The target was the axonemal inner dynein arm light chain from Pancrustacea.

Target sequence: MATERIIPSPNTLVKYDNPVLVSKHEAKPGPSGEDVGRRSTLTADVKRETEEILNTILPPKEWEEEGQMWRQAVSTTPATRLDVVNLQEQLDMRLQQRQARETGICPVRRELYTQCFDEIIRQVTINCAERGLLLLRVRDEMRMTIEAYQALYCSSVAF

Starting minibinder: MSRREIIRLIKREFRRTAERFVRRVERELKRIRKRRGGDGDDDDDEEVDRIIIDILSRFLFKMLF

Computed backbone of the complex, before any changes:
Amino acid sequence: MATERIIPSPNTLVKYDNPVLVSKHEAKPGPSGEDVGRRSTLTADVKRETEEILNTILPPKEWEEEGQMWRQAVSTTPATRLDVVNLQEQLDMRLQQRQARETGICPVRRELYTQCFDEIIRQVTINCAERGLLLLRVRDEMRMTIEAYQALYCSSVAF
Amino acid sequence: MSRREIIRLIKREFRRTAERFVRRVERELKRIRKRRGGDGDDDDDEEVDRIIIDILSRFLFKMLF
Repeated sequence: MATERIIPSPNTLVKYDNPVLVSKHEAKPGPSGEDVGRRSTLTADVKRETEEILNTILPPKEWEEEGQMWRQAVSTTPATRLDVVNLQEQLDMRLQQRQARETGICPVRRELYTQCFDEIIRQVTINCAERGLLLLRVRDEMRMTIEAYQALYCSSVAF
Repeated sequence: MSRREIIRLIKREFRRTAERFVRRVERELKRIRKRRGGDGDDDDDEEVDRIIIDILSRFLFKMLF
């Protein structure tokens, strides 16, 4: 039955903040709206700038649920060494859980590795926006390259 | 050339492409580190860069094959 399609997507390897409710007509909250009271803290300005950069390169998820619009942005929390180790372990666990093929074309494996790369982009961007932008360009080029080789491989196998 | 040979060539060329890609990323990360280096925070940056390169080196080929 198609009603099962309302079940939320599986969890992602990318770290997100909790979803927030969005006003229906306004496009998005402005950065200036949240800092009206105090504008002198340098740390708050840096965090807001990082959030804006992250939301540009890893756009927030938006969806409608029960007549309300929700938005979920990626976390701005810096990664620890433990978080990086956990990411690798989570990738391996998800590959096993979803029975990804160890060799050959596998959309599940590609999806999970893509999620892992996006999480690395998030972590790196928080550390250094320039590195994050490099990795974003790398991700886009890599995606195109993989698609080209997959098409070539599939065509060669078919004959 | 047989189909099996063509497939081997495709996989080999993709592997070479992936390796060149990793080297480009490594060079660019090193350049960024040098522009920002001389501070007290480059050990953490180097560790993150090493992890990025390690992941790319190990899994880029496997993203497709």

Nothing was measured in a lab, so every structure and every outcome here is a computed prediction.

## Variant 1: F14L+F21P

In the binder's first helix, Phe14 lay against target Thr145, Ile146 and Tyr149, and Phe21 against target Glu141 and Met142. Compared with the starting design, which served as the first reference, the modelled interaction got much weaker.

Leu14 reached only Tyr149, and Pro21 made no lasting contact. Lost aromatic surface and a helix-disrupting proline were both plausible causes.

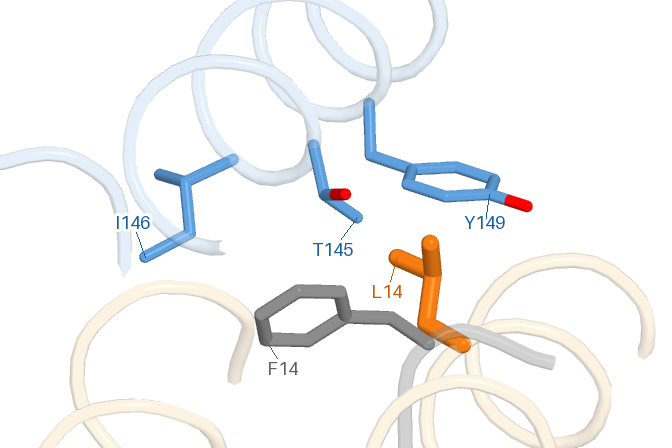
F14L beside target Thr145, Ile146 and Tyr149, with the old side chain in gray, the new one in orange and target residues in blue. Dashes in these pictures mark polar contacts in a single prediction; the discussion ignores those that don't recur across predictions.

## Variant 2: V25Y+R35M

Further along that helix, Val25 touched target Val138, and Arg35 formed a salt bridge with target Glu130. Predicted binding hardly changed, and the reference stayed.

Tyr25 spread over target Leu134, Val138 and Glu141 and hydrogen-bonded to Arg137 and Glu141, while Met35 gave up the salt bridge. The gain and loss may have cancelled, or neither mattered much.

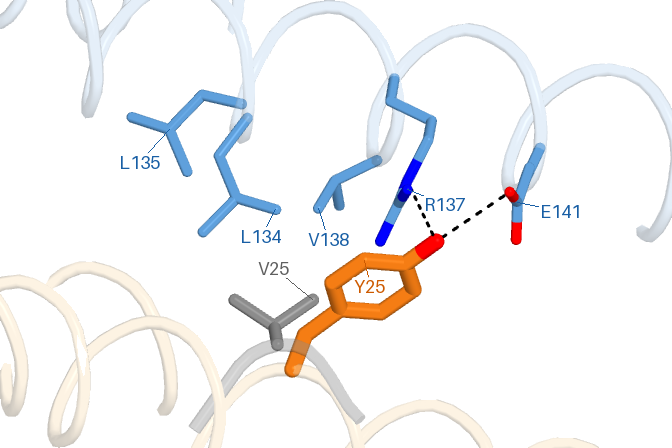
V25Y with target Leu134, Arg137, Val138 and Glu141.

## Variant 3: L56K+F65I

Leu56, in the binder's second helix, rested on target Phe117. The terminal Phe65 sat against target Ile105 and Tyr153, with a backbone hydrogen bond to Gly104. This pair came out far behind in the prediction.

The binder could no longer be placed reliably, leaving no contacts to interpret. Putting a charged lysine against a hydrophobic surface was a likely cost, though F65I could have contributed.

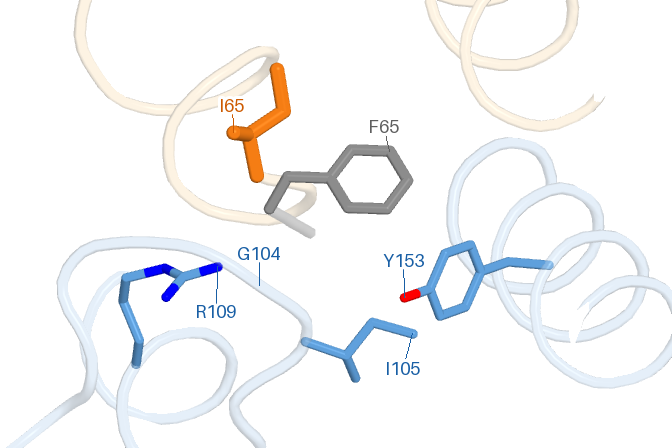
F65I with target Gly104, Ile105, Arg109 and Tyr153.

## Variant 4: F14V+L64V

Binder Phe14 covered target Thr145, Ile146 and Tyr149. Leu64, ending the second helix, touched target Ile105, Ile146, Tyr149 and Gln150, and its backbone bonded to Arg109. The substitutions were predicted to diminish binding.

Val14 retained only Tyr149, while Val64 kept Ile146 and the backbone bond. Valine probably filled too little of this hydrophobic patch, and it also favors helices less than either original residue.

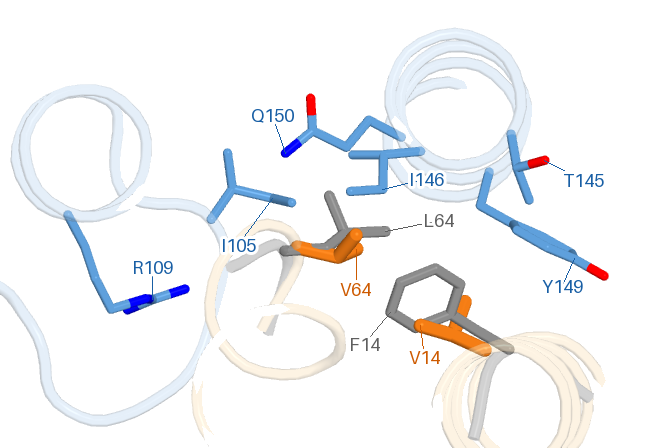
L64V and F14V with target Ile105, Thr145, Ile146, Tyr149 and Gln150.

## Variant 5: R3E+D49N

Near the binder's N terminus, Arg3 lay on target Val157 and Phe159 and hydrogen-bonded to their backbones. Asp49, in the second helix, formed a salt bridge with target Arg131. The variant finished level with the reference in the prediction and was not kept.

Glu3 still touched Val157, and Asn49 hydrogen-bonded to Arg131. Neither original charge seemed essential.

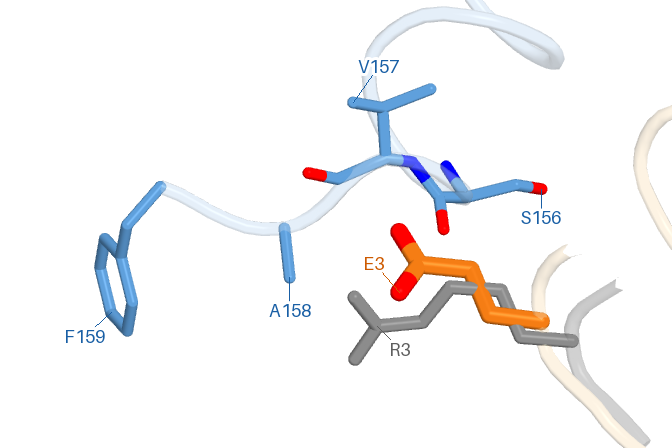
R3E with target Ser156, Val157, Ala158 and Phe159.

## Variant 6: E47R+I51T

In the binder's second helix, Glu47 paired with target Arg81, and Ile51 leaned on target Val84. The modelled interaction held about steady, leaving the reference in place.

Arg47 put a positive charge near Arg81, and Thr51 only grazed target Val84 and Gln88. Both looked unfavorable, so this edge of the interface was apparently forgiving.

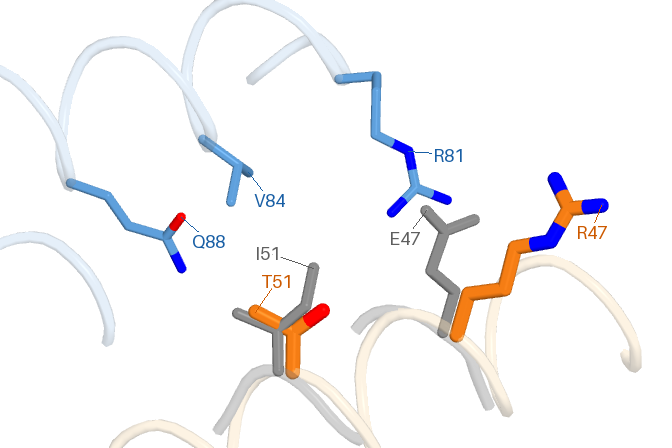
E47R and I51T with target Arg81, Val84 and Gln88.

## Variant 7: D49N+K62R

Binder Asp49 paired with target Arg131. Lys62, late in the second helix, touched target Tyr113 and bonded to the backbone of Glu102, while its own backbone bonded to Arg109. Predicted binding was essentially unchanged, and neither substitution was kept.

Asn49 again hydrogen-bonded to Arg131. Arg62 preserved the lysine's contacts and also pressed against Arg109, where like charges may have offset the extra packing.

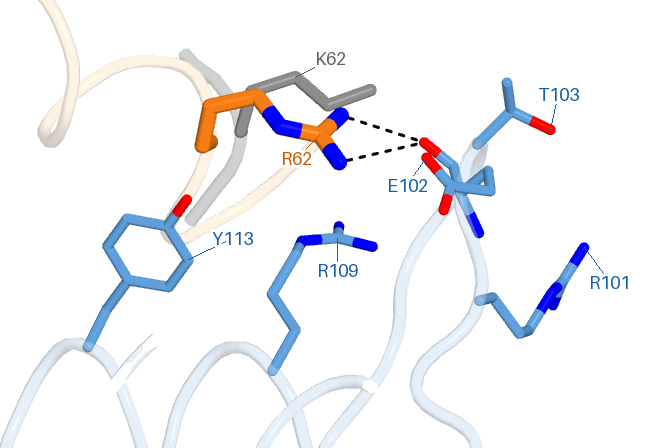
K62R with target Glu102, Arg109 and Tyr113.

## Variant 8: R3Y+F21A

Binder Arg3 contacted target Val157 and Phe159, and Phe21 covered target Glu141 and Met142. The prediction showed no real difference, so the reference stood.

Tyr3 lay on target Ser156 and Val157, and Ala21 just brushed Met142. Unless the tyrosine compensated, the ring at position 21 was dispensable. That suggested variant 1 had suffered from the proline or from F14L.

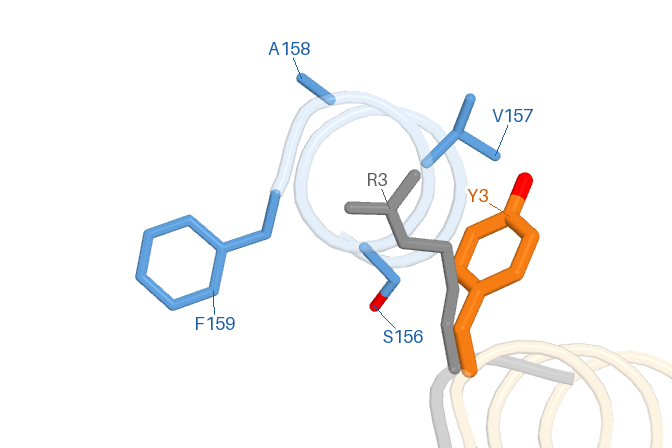
R3Y with target Ser156, Val157 and Phe159.

## Variant 9: R3E+F21L

The same binder residues changed again: Arg3 at target Val157 and Phe159, and Phe21 at target Glu141 and Met142. The modelled interaction got stronger, and this variant became the reference.

Glu3 touched only Val157, while Leu21 settled on target Val138 and Met142. The backbone of binder Phe65 also gained a bond to target Arg109. A flexible, helix-friendly leucine may have suited the Val138 and Met142 surface better than a ring. R3E had been part of a neutral pair in variant 5, which hinted at F21L, but neither was tested alone.

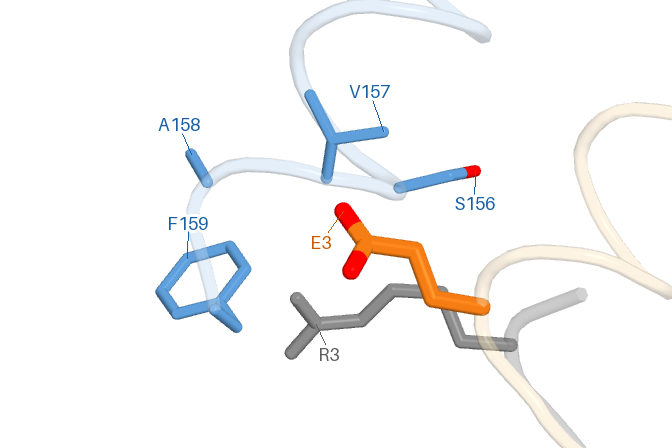
R3E with target Val157 and Phe159.

## Variant 10: I32G+E47S

Ile32, late in the binder's first helix, lay along target Glu130 and Arg131, and Glu47 paired with target Arg81. The variant came out behind the new reference in the prediction.

Gly32 scarcely reached Glu130, and Ser47 lost steady contact with the target. Since variant 6 had tolerated losing the Glu47 salt bridge, glycine was the likelier cause, as it removes packing and loosens helices.

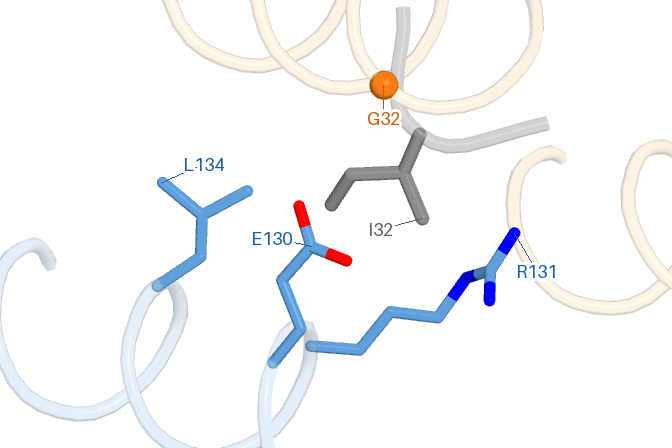
I32G with target Glu130, Arg131 and Leu134.

## Variant 11: D45S+F65Q

Asp45, early in the binder's second helix, touched target Arg131. Phe65 rested on target Ile105 and Tyr153, with backbone bonds to Gly104 and Arg109. Together the substitutions were predicted to boost binding, and they joined R3E+F21L in the reference.

Ser45 only skimmed Arg131, and Gln65 sat against target Thr103. Binder Ile10 and Lys11 picked up target Tyr149 as Glu13 let go of it, and Leu21 gained target Glu141. The new side chains' own contacts did not explain the gain. The binder may have settled differently once the terminal ring was gone, though D45S could have played a part.

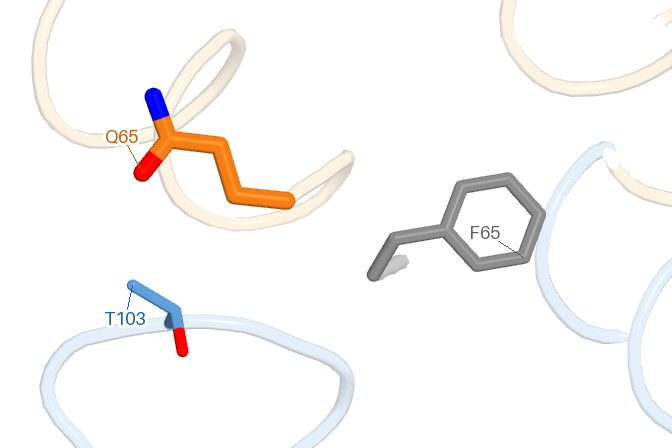
F65Q with target Thr103, showing the old binder laid onto the new pose.

## Variant 12: T17D+F59R

Thr17, in the binder's first helix, made slight contact with target Thr145. Phe59, in the second, now nestled among target Arg110, Tyr113, Met142 and Ile146, with a backbone bond to Arg109. The modelled interaction got weaker.

Asp17 remained marginal. Arg59 still reached Tyr113, Met142 and Ile146 but brought its charge close to Arg109 and Arg110. A hydrophobic pocket rimmed by arginines was probably a poor home for another one.

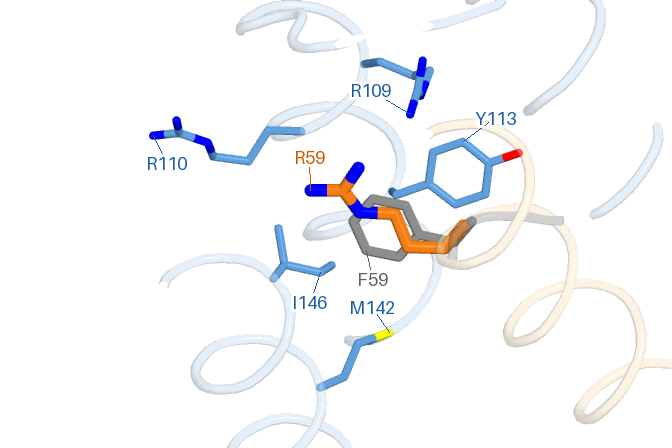
F59R with target Arg109, Arg110, Tyr113, Met142 and Ile146.

## Variant 13: I7E+V48A

Ile7, in the binder's first helix, touched target Tyr153, and Val48, in the second, lay against target Arg81 and Val84. Predicted binding dropped sharply.

Glu7 still reached Tyr153, whereas Ala48 made no lasting contact. The lost valine packing offered the more direct explanation, although the new charge at position 7 could not be excluded.

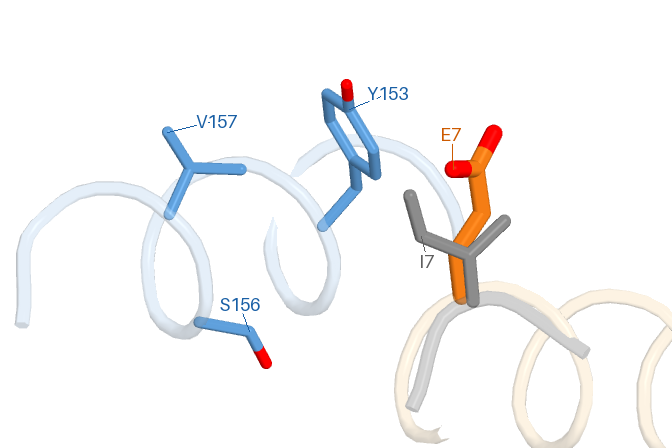
I7E with target Tyr153, Ser156 and Val157.

## Variant 14: I7E+F59R

Binder Ile7 rested on target Tyr153, and Phe59 filled the pocket of target Arg110, Tyr113, Met142 and Ile146. In the prediction, this combination fell far behind the reference.

The pose shifted, and Glu7 all but lost Tyr153. Arg59 kept Tyr113 but left the rest of the pocket for a salt bridge with target Asp92, which apparently could not replace the aromatic packing.

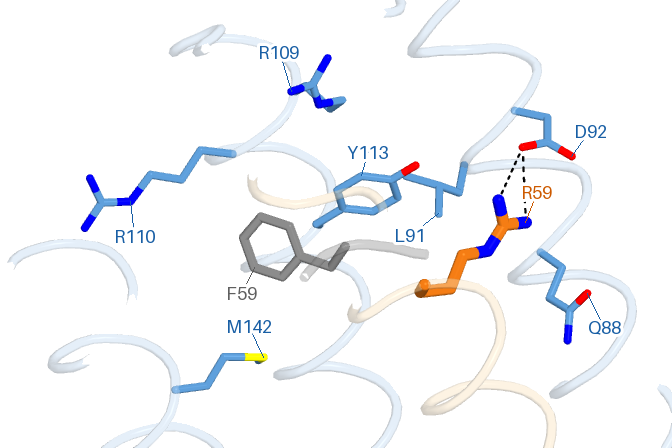
F59R with target Asp92, Arg109, Arg110, Tyr113 and Met142.

## Variant 15: R58K+F59R

Binder Arg58 formed a salt bridge with target Asp92, both packed against and hydrogen-bonded to Tyr113, and bonded through its backbone to Arg109. Next to it, Phe59 occupied the pocket by target Met142 and Ile146. The modelled interaction became far weaker.

Lys58 had no stable partner, while Arg59 took over Asp92 and lay against target Leu91 and Tyr113. Two neighboring anchors seemed to have been traded for one.

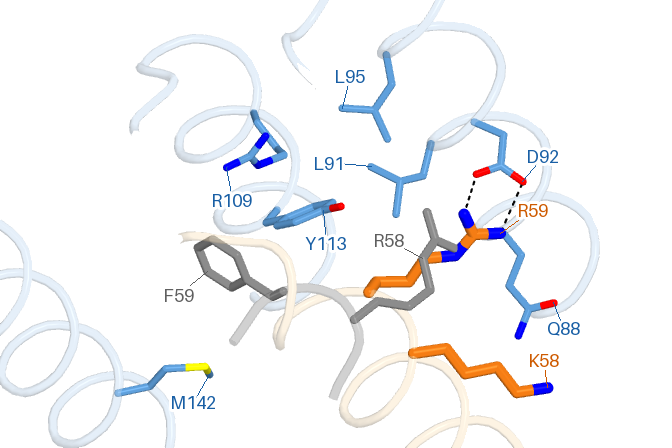
F59R and R58K with target Leu91, Asp92, Arg109, Tyr113 and Met142.

## Variant 16: I7E+I10L

Binder Ile7 touched target Tyr153, and Ile10, one turn along, touched target Tyr149 and Leu152. Predicted binding stayed about the same, and the reference was retained.

Glu7 hydrogen-bonded to Tyr153 and lay against it and target Val157. Leu10 kept the isoleucine's partners and added Tyr153. Glutamate was thus tolerable at position 7, at least beside Leu10, which pointed toward V48A and F59R as the main costs in variants 13 and 14.

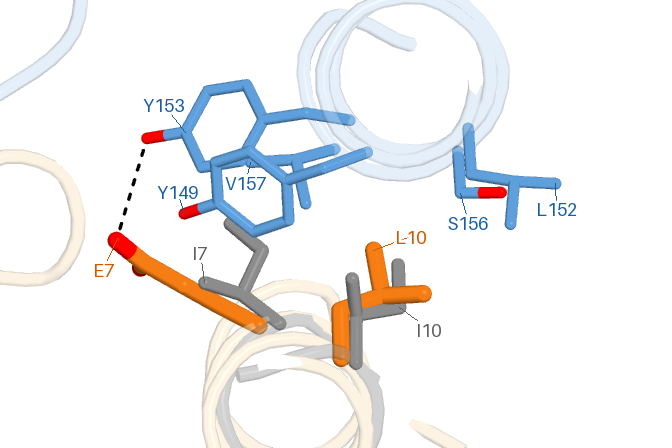
I10L and I7E with target Tyr149, Leu152, Tyr153 and Val157.

## Variant 17: R33S+S45E

Arg33, in the binder's first helix, had no steady partner on the target, and Ser45 only skimmed target Arg131. The prediction put this variant on a par with the reference, so it was not carried forward.

Ser33 also stayed clear of the target. Glu45 formed a salt bridge with Arg131, perhaps adding little because binder Asp49 already paired with that arginine.

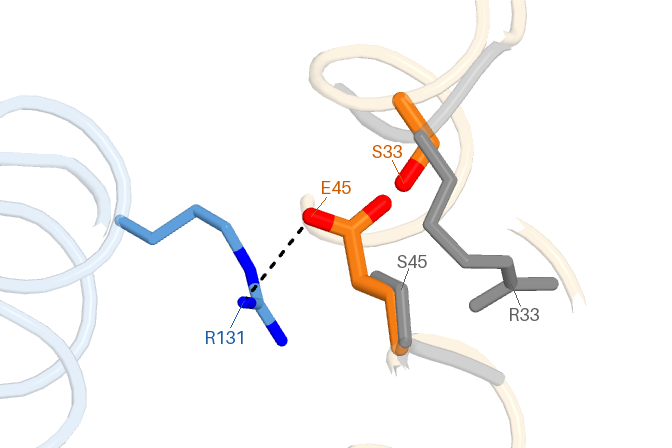
S45E and R33S with target Arg131.

## Variant 18: I51P+R58K

Binder Ile51 sat on target Val84 and Val85, and Arg58 linked target Asp92, Arg109 and Tyr113. These substitutions were predicted to diminish binding greatly.

Pro51 kept only Val84, and Lys58 only its packing on Tyr113. Binder Asp44 and Val48 also lost hold of target Arg81. Proline probably distorted the second helix, and lysine cannot reproduce arginine's spread of hydrogen bonds, so either could have been responsible.

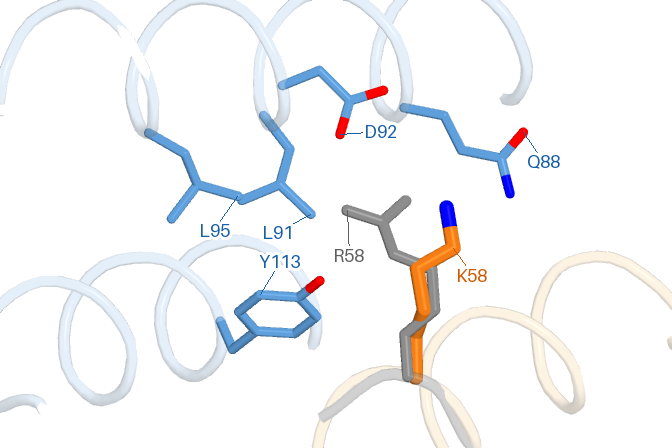
R58K with target Gln88, Asp92, Leu95 and Tyr113.

## What this target wants from a binder

The best design was variant 11, carrying R3E+F21L+D45S+F65Q. It came out far ahead of the starting design in the prediction, with a confidently modelled interface.

Final sequence: MSEREIIRLIKREFRRTAERLVRRVERELKRIRKRRGGDGDDDDSEEVDRIIIDILSRFLFKMLQ

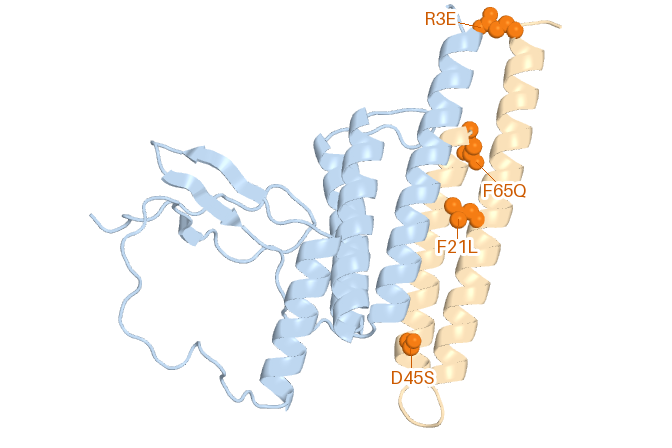
The whole final complex, with the target in pale blue, the binder in pale orange and the side chains that differ from the start as orange spheres.

Because substitutions came in pairs, preferences at single positions remained inferences. The predictions favored two intact helices with hydrophobic side chains facing the target. On the binder's first helix, that meant a large aromatic at 14 against target Thr145 and Tyr149, leucine at 21, and a side chain such as isoleucine at 32 along target Glu130 and Arg131.

On the second helix, they favored valine at 48 against target Arg81 and Val84, leucine at 56 against Val138 and Met142, and phenylalanine at 59 among Tyr113, Met142 and Ile146. Arginine suited position 58, where it reached both target Asp92 and Tyr113. The best design also had serine at 45 and a polar glutamine at 65.

Binder positions 3, 33, 35, 45, 47 and 49 tolerated changes of charge, and salt bridges at the edges appeared to add little predicted binding. The predictions argued against proline or glycine within the helices, positive charge at 56 or 59, lysine at 58, and smaller side chains at 14, 48 or 64.